# Nanobody variants against a multi-ubiquitin domain-containing protein

Target, a multi-ubiquitin domain-containing protein from Rhizobiaceae: MLTFADEGNGSGMLEINGHSRPVSYELVVAREEDDTKQVRIRLKAPRDWLLEQGFNGEAILVRDNGARIPVRREGGLSVEDNVAVTLEGYDETEAGVAATEEYPELKN

Starting nanobody, numbered sequentially along the chain: QLQLVESGGGLVQAGGSMRLSCAASGTNFHWAMGWHRQAPGKQRELVAKIGDGSTYYDDSVKGRFTISRDNTKNTVYLQMNSLKVEDTAVYYCAAAFIESGDYGYWGQGTQVTVSS

Computed backbone of the complex, before any changes:
Amino acid sequence: MLTFADEGNGSGMLEINGHSRPVSYELVVAREEDDTKQVRIRLKAPRDWLLEQGFNGEAILVRDNGARIPVRREGGLSVEDNVAVTLEGYDETEAGVAATEEYPELKN
Amino acid sequence: QLQLVESGGGLVQAGGSMRLSCAASGTNFHWAMGWHRQAPGKQRELVAKIGDGSTYYDDSVKGRFTISRDNTKNTVYLQMNSLKVEDTAVYYCAAAFIESGDYGYWGQGTQVTVSS
């Protein structure tokens, strides 16, 4: 069973095919039954920029500390989609380690 | 912490209408929200969900149910019209951070009973 406890915001770069742009993102912590923690990440990016860069369903969020997190959208992308497109990603932190150590964004 | 509280359930005659509400508290974020239902002896099933600019309905309720959201009250609604006996179930409100992801928060449920 997955529960969500903490919310945070961060800034970084969204990277596709050697091109990048500044991006803000939101994150939450989800706790697994074995007390391991998942950090769920979401961000919005301009539809037309994604199409121009050849977006194929995946991009890389580069966090301020240099960590690289894959972010994805299912179902393809076209000019008929909303102009602000949501991309989603996740990461796991080690059990017994506070998520705020890896993700200080959760303190914001 | 996000909390979800459902209301609006009860007894209604077939062909009638009912509106369920789900109040969310304890969050600063916009969550994808959904309604699920579980009839006795059956698995819980997704009925409708609303995200950021998107809605989804199970085929069994399309055209009869409408999900909507009032961000000023942080409340999601399920308008249920043309109710059938088959719609009898406990209805649960649920929330997910990622629209394609698992629901991590659930309400306690509200009973909807449709009589013939």
């Amino acid at each position: 069973m997955l529960t969500f406890a903490d919310e945070g915001n961060g800034s970084g770069m969204l990277e596709i095919n050697g091109h990048s742009r500044p991006v803000s993102y939101e994150l939450v912590v989800a706790r697994e039954e074995d007390d391991t923690k998942q950090v769920r990440i979401r961000l919005k990016a301009p539809r037309d920029w994604l199409l121009e860069q050849g977006f194929n369903g995946e991009a890389i969020l580069v966090r301020d500390n240099g960590a690289r997190i894959p972010v994805r959208r299912e179902g393809g992308l076209s000019v008929e989609d909303n102009v602000a497109v949501t991309l989603e990603g996740y990461d796991e932190t080690e059990a017994g380690v506070a998520a705020t150590e890896e993700y200080p964004e959760l303190k914001n | 912490q996000l909390q979800l509280v459902e209301s609006g359930g009860g007894l209604v005659q077939a062909g009638g209408s009912m509106r369920l509400s789900c109040a969310a508290s304890g969050t600063n974020f916009h969550w994808a929200m959904g309604w699920h239902r579980q009839a006795p002896g059956k698995q819980r099933e997704l009925v409708a969900k609303i995200g950021d600019g998107s809605t989804y309905y199970d085929d069994s309720v399309k055209g009869r149910f409408t999900i909507s959201r009032d961000n000023t009250k942080n409340t999601v609604y399920l308008q249920m019209n043309s109710l059938k006996v088959e719609d009898t179930a406990v209805y649960y409100c649920a929330a997910a951070f990622i629209e394609s992801g698992d629901y991590g928060y659930w309400g306690q449920g509200t009973q909807v009973t449709v009589s013939s």

All structures and binding outcomes here are predictions, with no measured affinities behind them.

1. What happens when the binder's CDR3 loop is mutated from phenylalanine 97 to leucine? Result: Predicted binding is weaker. Phe97 lies against target Glu26, Leu27, Val28, Arg40, Ile41 and Arg42, with a backbone hydrogen bond to Arg42. With leucine the binder cannot be placed reliably, which suggests that these strands need a broad, flat ring.

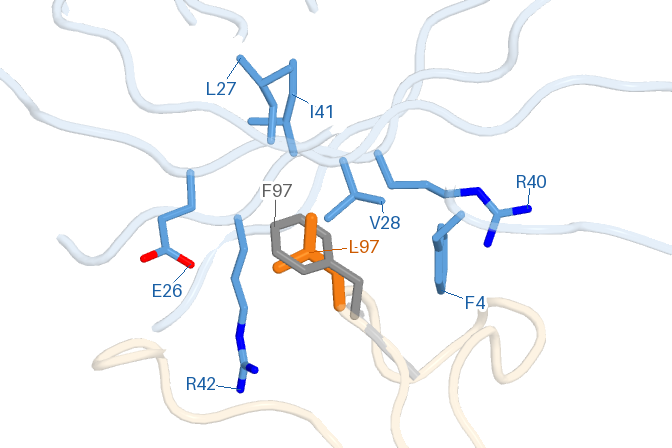
Phenylalanine 97 (gray) to leucine (orange), with target residues in blue, including Val28, Arg40 and Arg42. These views use one predicted model apiece and draw its polar contacts as dashes; the text follows the consensus of the predictions, so the two can differ.

2. How does the binder fare with alanine 95 to isoleucine, at the base of CDR3? Result: This is a predicted loss. Ala95 has no consistent target contact, yet the mutation leaves the binding position uncertain. The branched side chain may crowd the binder's own loop.

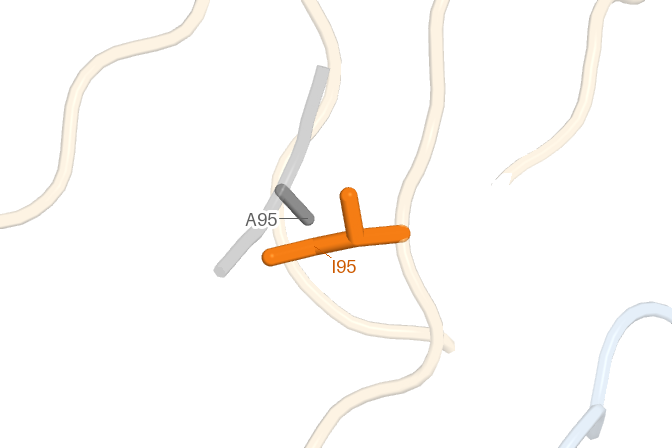
Alanine 95 to isoleucine, with no target residue near enough to show.

3. What follows from isoleucine 98 to phenylalanine in CDR3? Result: The predicted gain is large, and this variant becomes the baseline. Both side chains rest against target Arg40 and Glu88, but the ring may cover their hydrocarbon portions better. Binder Phe97 also reaches target Phe4, although binder Asn28 and Ser100 lose hydrogen bonds to target Glu7 and Glu88, respectively.

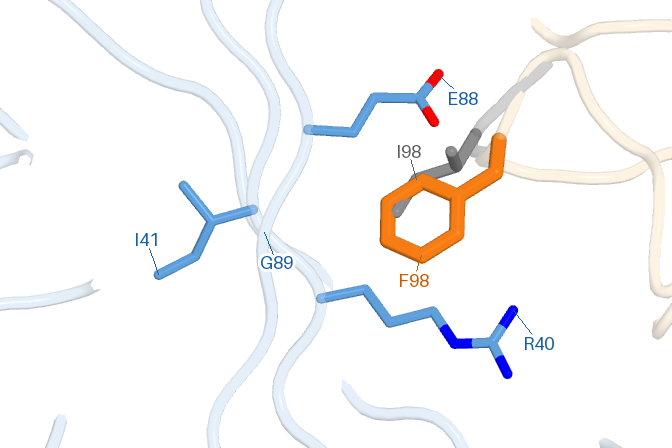
Isoleucine 98 to phenylalanine, beside target Arg40, Ile41, Glu88 and Gly89.

4. What does glycine 104 to alanine do, later in CDR3? Result: Predicted binding weakens. Glycine only grazes target Leu2, Thr3 and Phe4. Alanine settles against Leu2 and Phe4, but binder Trp31 loses contact with target Val28, so even a methyl group may shift the fit.

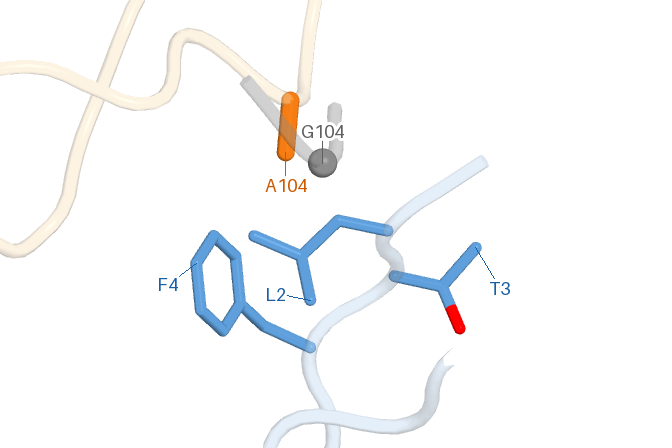
Glycine 104 to alanine, beside target Leu2, Thr3 and Phe4.

5. How does phenylalanine 97 to valine compare with the baseline? Result: It brings a large predicted loss, and no dependable bound arrangement emerges. Valine is hydrophobic but probably too short to fill the ring's place between target Val28 and Arg42.

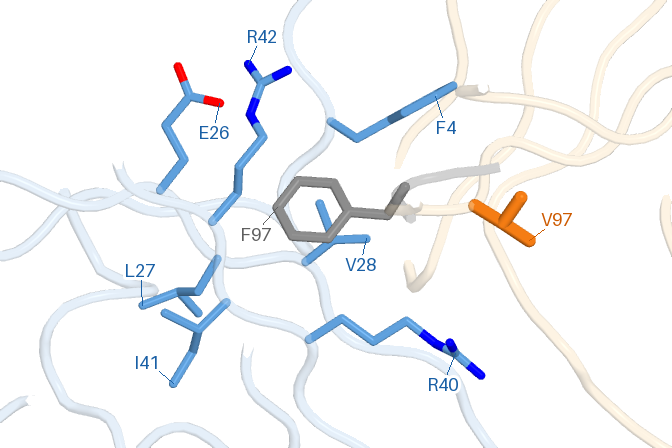
Phenylalanine 97 to valine, among target residues including Phe4, Val28 and Arg42.

6. What about phenylalanine 97 to aspartate? Result: Predicted binding is much weaker, and the binder's placement is uncertain. Although target Arg40 and Arg42 offer opposite charges, a small carboxylate probably cannot replace the ring's nonpolar surface and would be costly to bury.

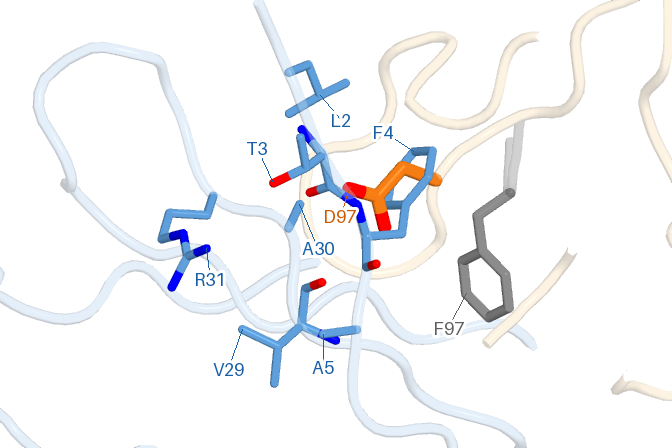
Phenylalanine 97 to aspartate, overlaid on the baseline pose, with target Leu2 to Ala5 and Val29 to Arg31.

7. What is the effect of glycine 104 to aspartate? Result: A predicted loss follows. Asp104 touches target Phe4 and forms a salt bridge with target Arg40, while binder Phe97 loses Phe4 and binder Asp102 loses its own bridge to Arg40. Despite added hydrogen bonds elsewhere, the new residue seems to take over partners that were already engaged.

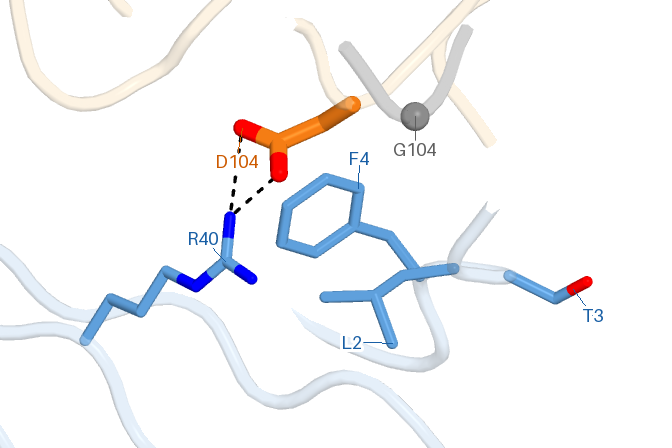
Glycine 104 to aspartate, with target Leu2, Thr3, Phe4 and Arg40.

8. In the binder's CDR1, what comes of glycine 26 to arginine? Result: Predicted binding is weaker. A glancing contact with target Glu7 becomes a salt bridge, and binder Tyr105 also hydrogen-bonds to Glu7. However, binder Thr27 loses its bond to that glutamate, and binder Phe29 parts from target Glu7 and Glu26. These losses may outweigh the charge pair.

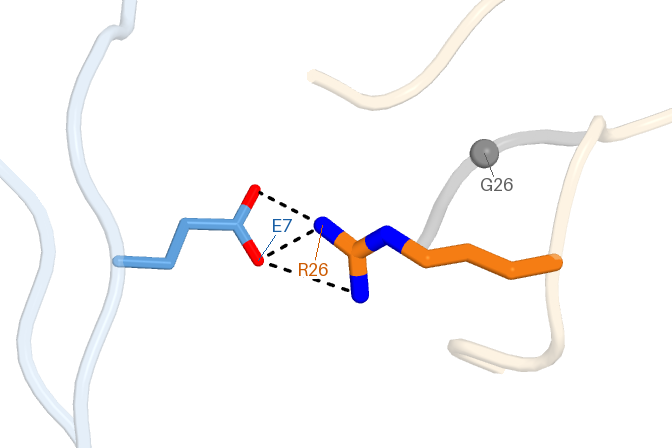
Glycine 26 to arginine, next to target Glu7.

9. How does phenylalanine 98 to leucine turn out? Result: It is a predicted loss. Leucine keeps the contact with target Glu88 but not with Arg40. Since isoleucine reaches both and still trails phenylalanine, the ring's shape probably matters as well as its reach.

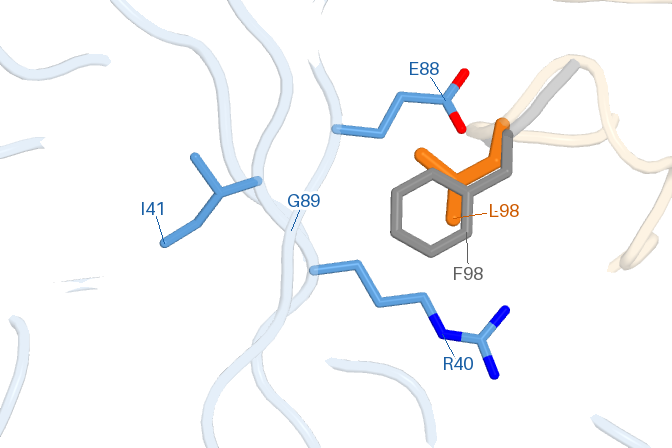
Phenylalanine 98 to leucine, beside target Arg40, Ile41, Glu88 and Gly89.

10. What happens with alanine 32 to tyrosine in CDR1? Result: Predicted binding is stronger, and Tyr32 joins Phe98 in the baseline. Alanine has no lasting target contact, whereas tyrosine brushes target Arg42 and Thr86. Binder Tyr105 also trades a hydrogen bond to the target's Phe4 backbone for one to Glu7. The ring may extend the interface, though such light contacts explain little.

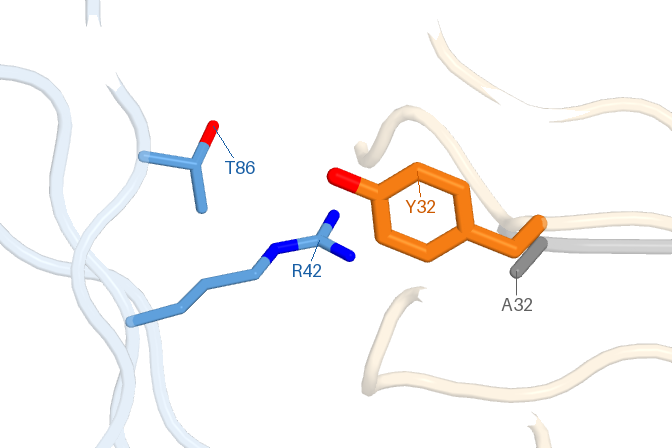
Alanine 32 to tyrosine, near target Arg42 and Thr86.

11. With Tyr32 present, what does glycine 104 to alanine do? Result: Again there is a predicted loss. In this baseline, Gly104 forms a backbone-to-backbone hydrogen bond with target Phe4. Alanine replaces it with packing against target Leu2, Thr3 and Phe4. Having no side chain may let glycine approach this strand more favorably.

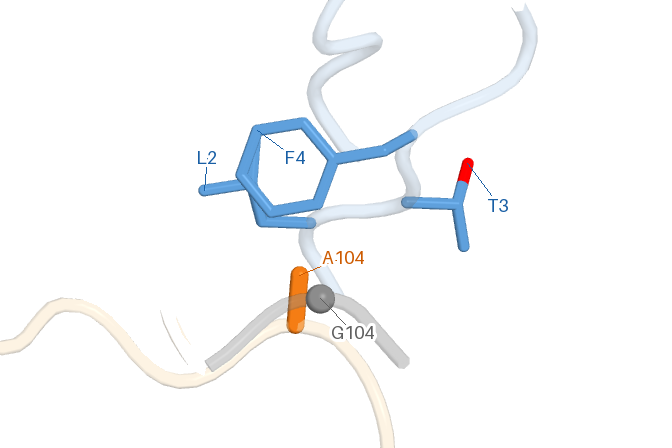
Glycine 104 to alanine in the Tyr32 design, with target Leu2, Thr3 and Phe4.

12. How does the binder respond to phenylalanine 97 to histidine? Result: The predicted loss is large, with no trustworthy model of the complex. Histidine is aromatic but smaller and more polar, so a ring alone appears insufficient for the patch around target Val28.

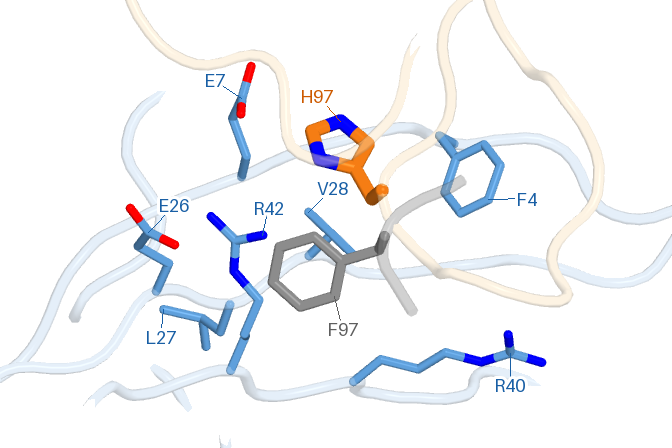
Phenylalanine 97 to histidine, among target residues including Glu26, Val28 and Arg42.

13. What follows from histidine 30 to asparagine in CDR1? Result: Predicted binding is essentially unchanged, and the baseline keeps histidine. Both residues bond to target Arg42 through the backbone, which plausibly makes the side chain less important. Binder Gly104 loses its bond to target Phe4 without evident cost.

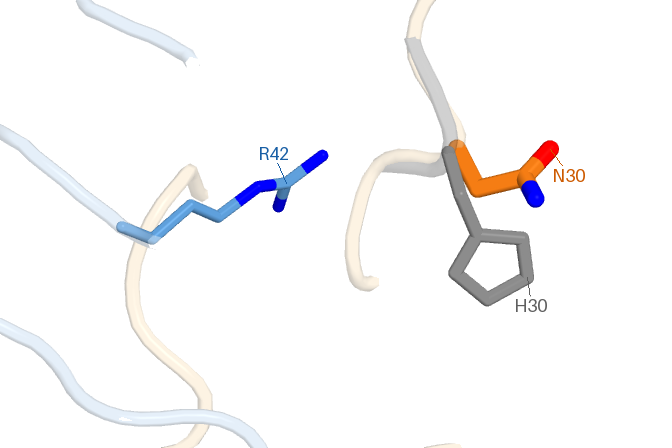
Histidine 30 to asparagine, next to target Arg42.

14. What about tyrosine 105 to phenylalanine, at the end of CDR3? Result: Predicted binding stays about level, and tyrosine is retained. Removing the hydroxyl removes a hydrogen bond to target Glu7, while the ring still meets target Phe4. The ring therefore seems the more useful part.

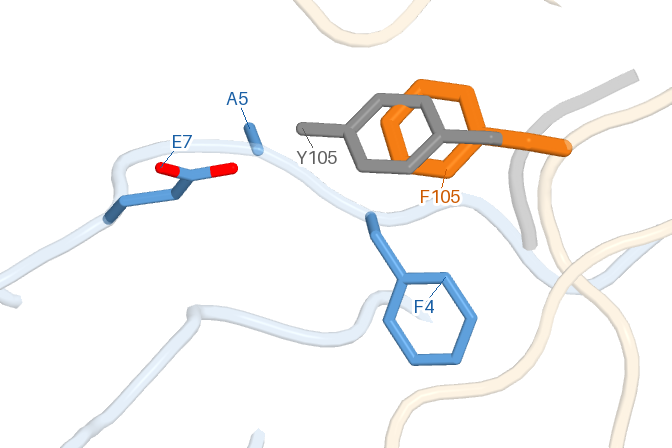
Tyrosine 105 to phenylalanine, with target Phe4, Ala5 and Glu7.

15. What is the effect of aspartate 102 to isoleucine in CDR3? Result: Predicted binding is far weaker. Isoleucine still touches target Leu2 and removes a like-charge approach to target Glu32, but it gives up the salt bridge to target Arg40. Binder Trp31, Gly104 and Tyr105 also lose contacts. Aspartate may matter for both its charge and the loop's shape.

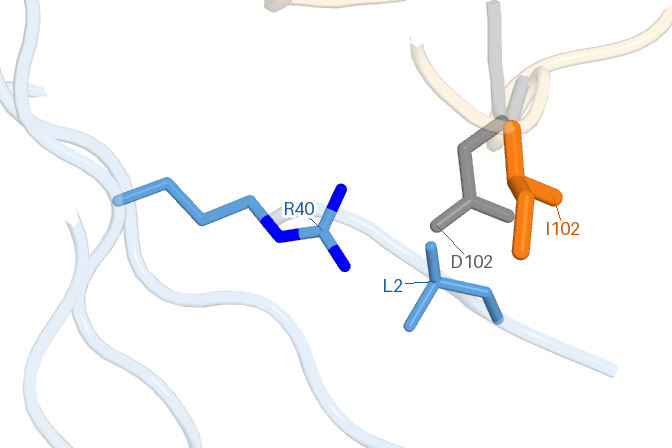
Aspartate 102 to isoleucine, with target Leu2 and Arg40.

16. How does alanine 95 to tryptophan fare? Result: It gives a predicted loss. For all its bulk, tryptophan only skims target Phe4, as alanine does in this baseline. Binder Trp31 and Tyr105 lose target Glu7, and binder Gly104 loses its bond to Phe4, suggesting that the neighboring loops are disturbed.

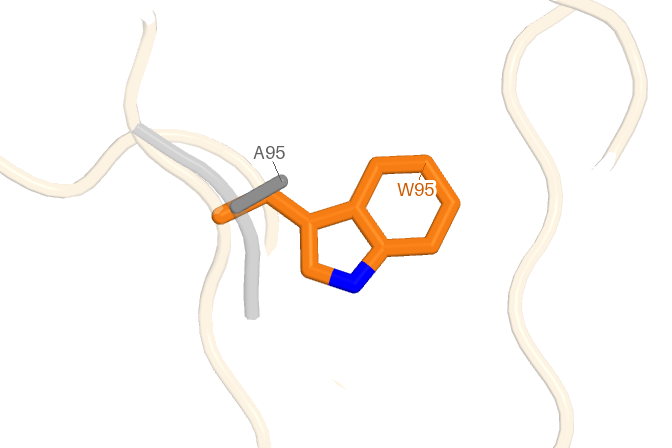
Alanine 95 to tryptophan, with no target residue within drawing range.

17. What comes of phenylalanine 29 to valine in CDR1? Result: This is a predicted gain, and Val29 enters the baseline. Valine keeps target Glu7 and Glu26 but releases Gly8 and Val28. Binder Asn28 and His30 gain backbone hydrogen bonds to Glu7 and Glu26, respectively, and binder Tyr32 settles against target Arg42. The smaller residue may let CDR1 sit closer, offsetting losses that include binder Asp102's salt bridge to target Arg40.

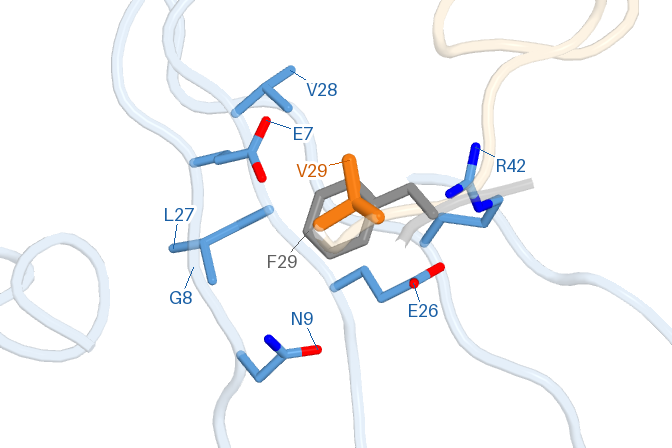
Phenylalanine 29 to valine, with target residues including Glu7, Gly8, Glu26 and Val28.

18. What does alanine 95 to phenylalanine do to this baseline? Result: Predicted binding is much weaker. Alanine makes only faint contact with target Phe4, and with phenylalanine the binder has no reliable placement. Crowding is again plausible, though size alone cannot explain why tryptophan costs less on the earlier baseline.

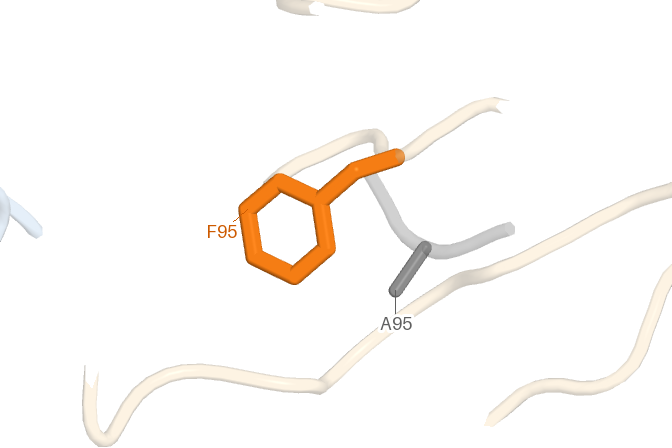
Alanine 95 to phenylalanine, with no target residue close enough to appear.

19. What happens with tryptophan 31 to tyrosine in CDR1? Result: The mutation is a predicted loss. Tyrosine keeps the contacts with target Phe4 and Val28 and adds a hydrogen bond to target Glu7, while binder Asp102 regains target Leu2 and Arg40. These contacts do not explain the loss; tryptophan's wider ring may simply cover the nonpolar patch better.

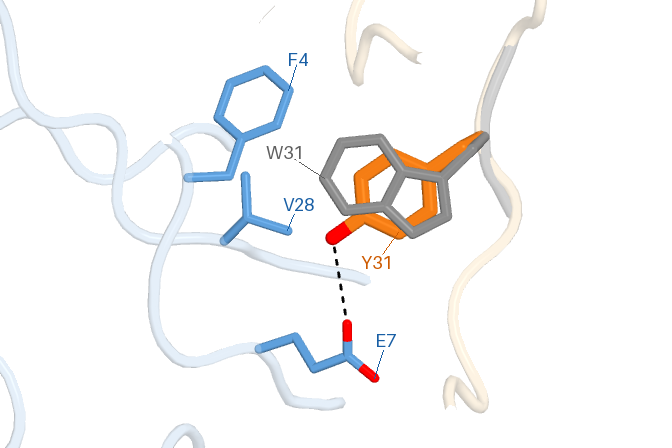
Tryptophan 31 to tyrosine, beside target Phe4, Glu7 and Val28.

The best design overall combines isoleucine 98 to phenylalanine, alanine 32 to tyrosine and phenylalanine 29 to valine. Its predicted binding is much stronger than that of the starting nanobody, and its interface is modelled with moderate confidence.

Final sequence: QLQLVESGGGLVQAGGSMRLSCAASGTNVHWYMGWHRQAPGKQRELVAKIGDGSTYYDDSVKGRFTISRDNTKNTVYLQMNSLKVEDTAVYYCAAAFFESGDYGYWGQGTQVTVSS

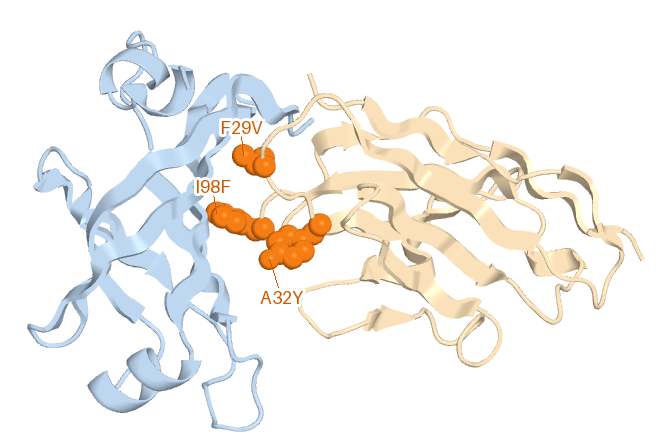
The final complex, with the target pale blue, the binder pale orange and binder Val29, Tyr32 and Phe98 as orange spheres.

Against this target, the predictions favor aromatic side chains laid across its strands. Binder Phe97 is central, spanning target Phe4, Glu26 to Val28 and Arg40 to Arg42. Phenylalanine is also preferred at binder position 98, against target Arg40 and Glu88, as are tryptophan at 31, over target Phe4 and Val28, and tyrosine at 32, beside target Arg42. At binder position 105, either tyrosine or phenylalanine serves.

Around these rings, the predictions favor a compact valine at binder position 29, with CDR1 hydrogen-bonded to target Glu7, Glu26 and Arg42; position 30 accepts histidine or asparagine. Aspartate is preferred to isoleucine at 102, even though its salt bridge is absent from the final model. Binder Asp52 pairs with target Lys44, and binder Glu99 makes a backbone bond to target Glu88, but neither position is tested.

In the binder, the predictions argue against smaller or more polar residues at 97, bulk at 95, and the tested replacements for glycines 26 and 104. An added salt bridge or hydrogen bond does not ensure a predicted gain, especially when existing contacts are lost with it.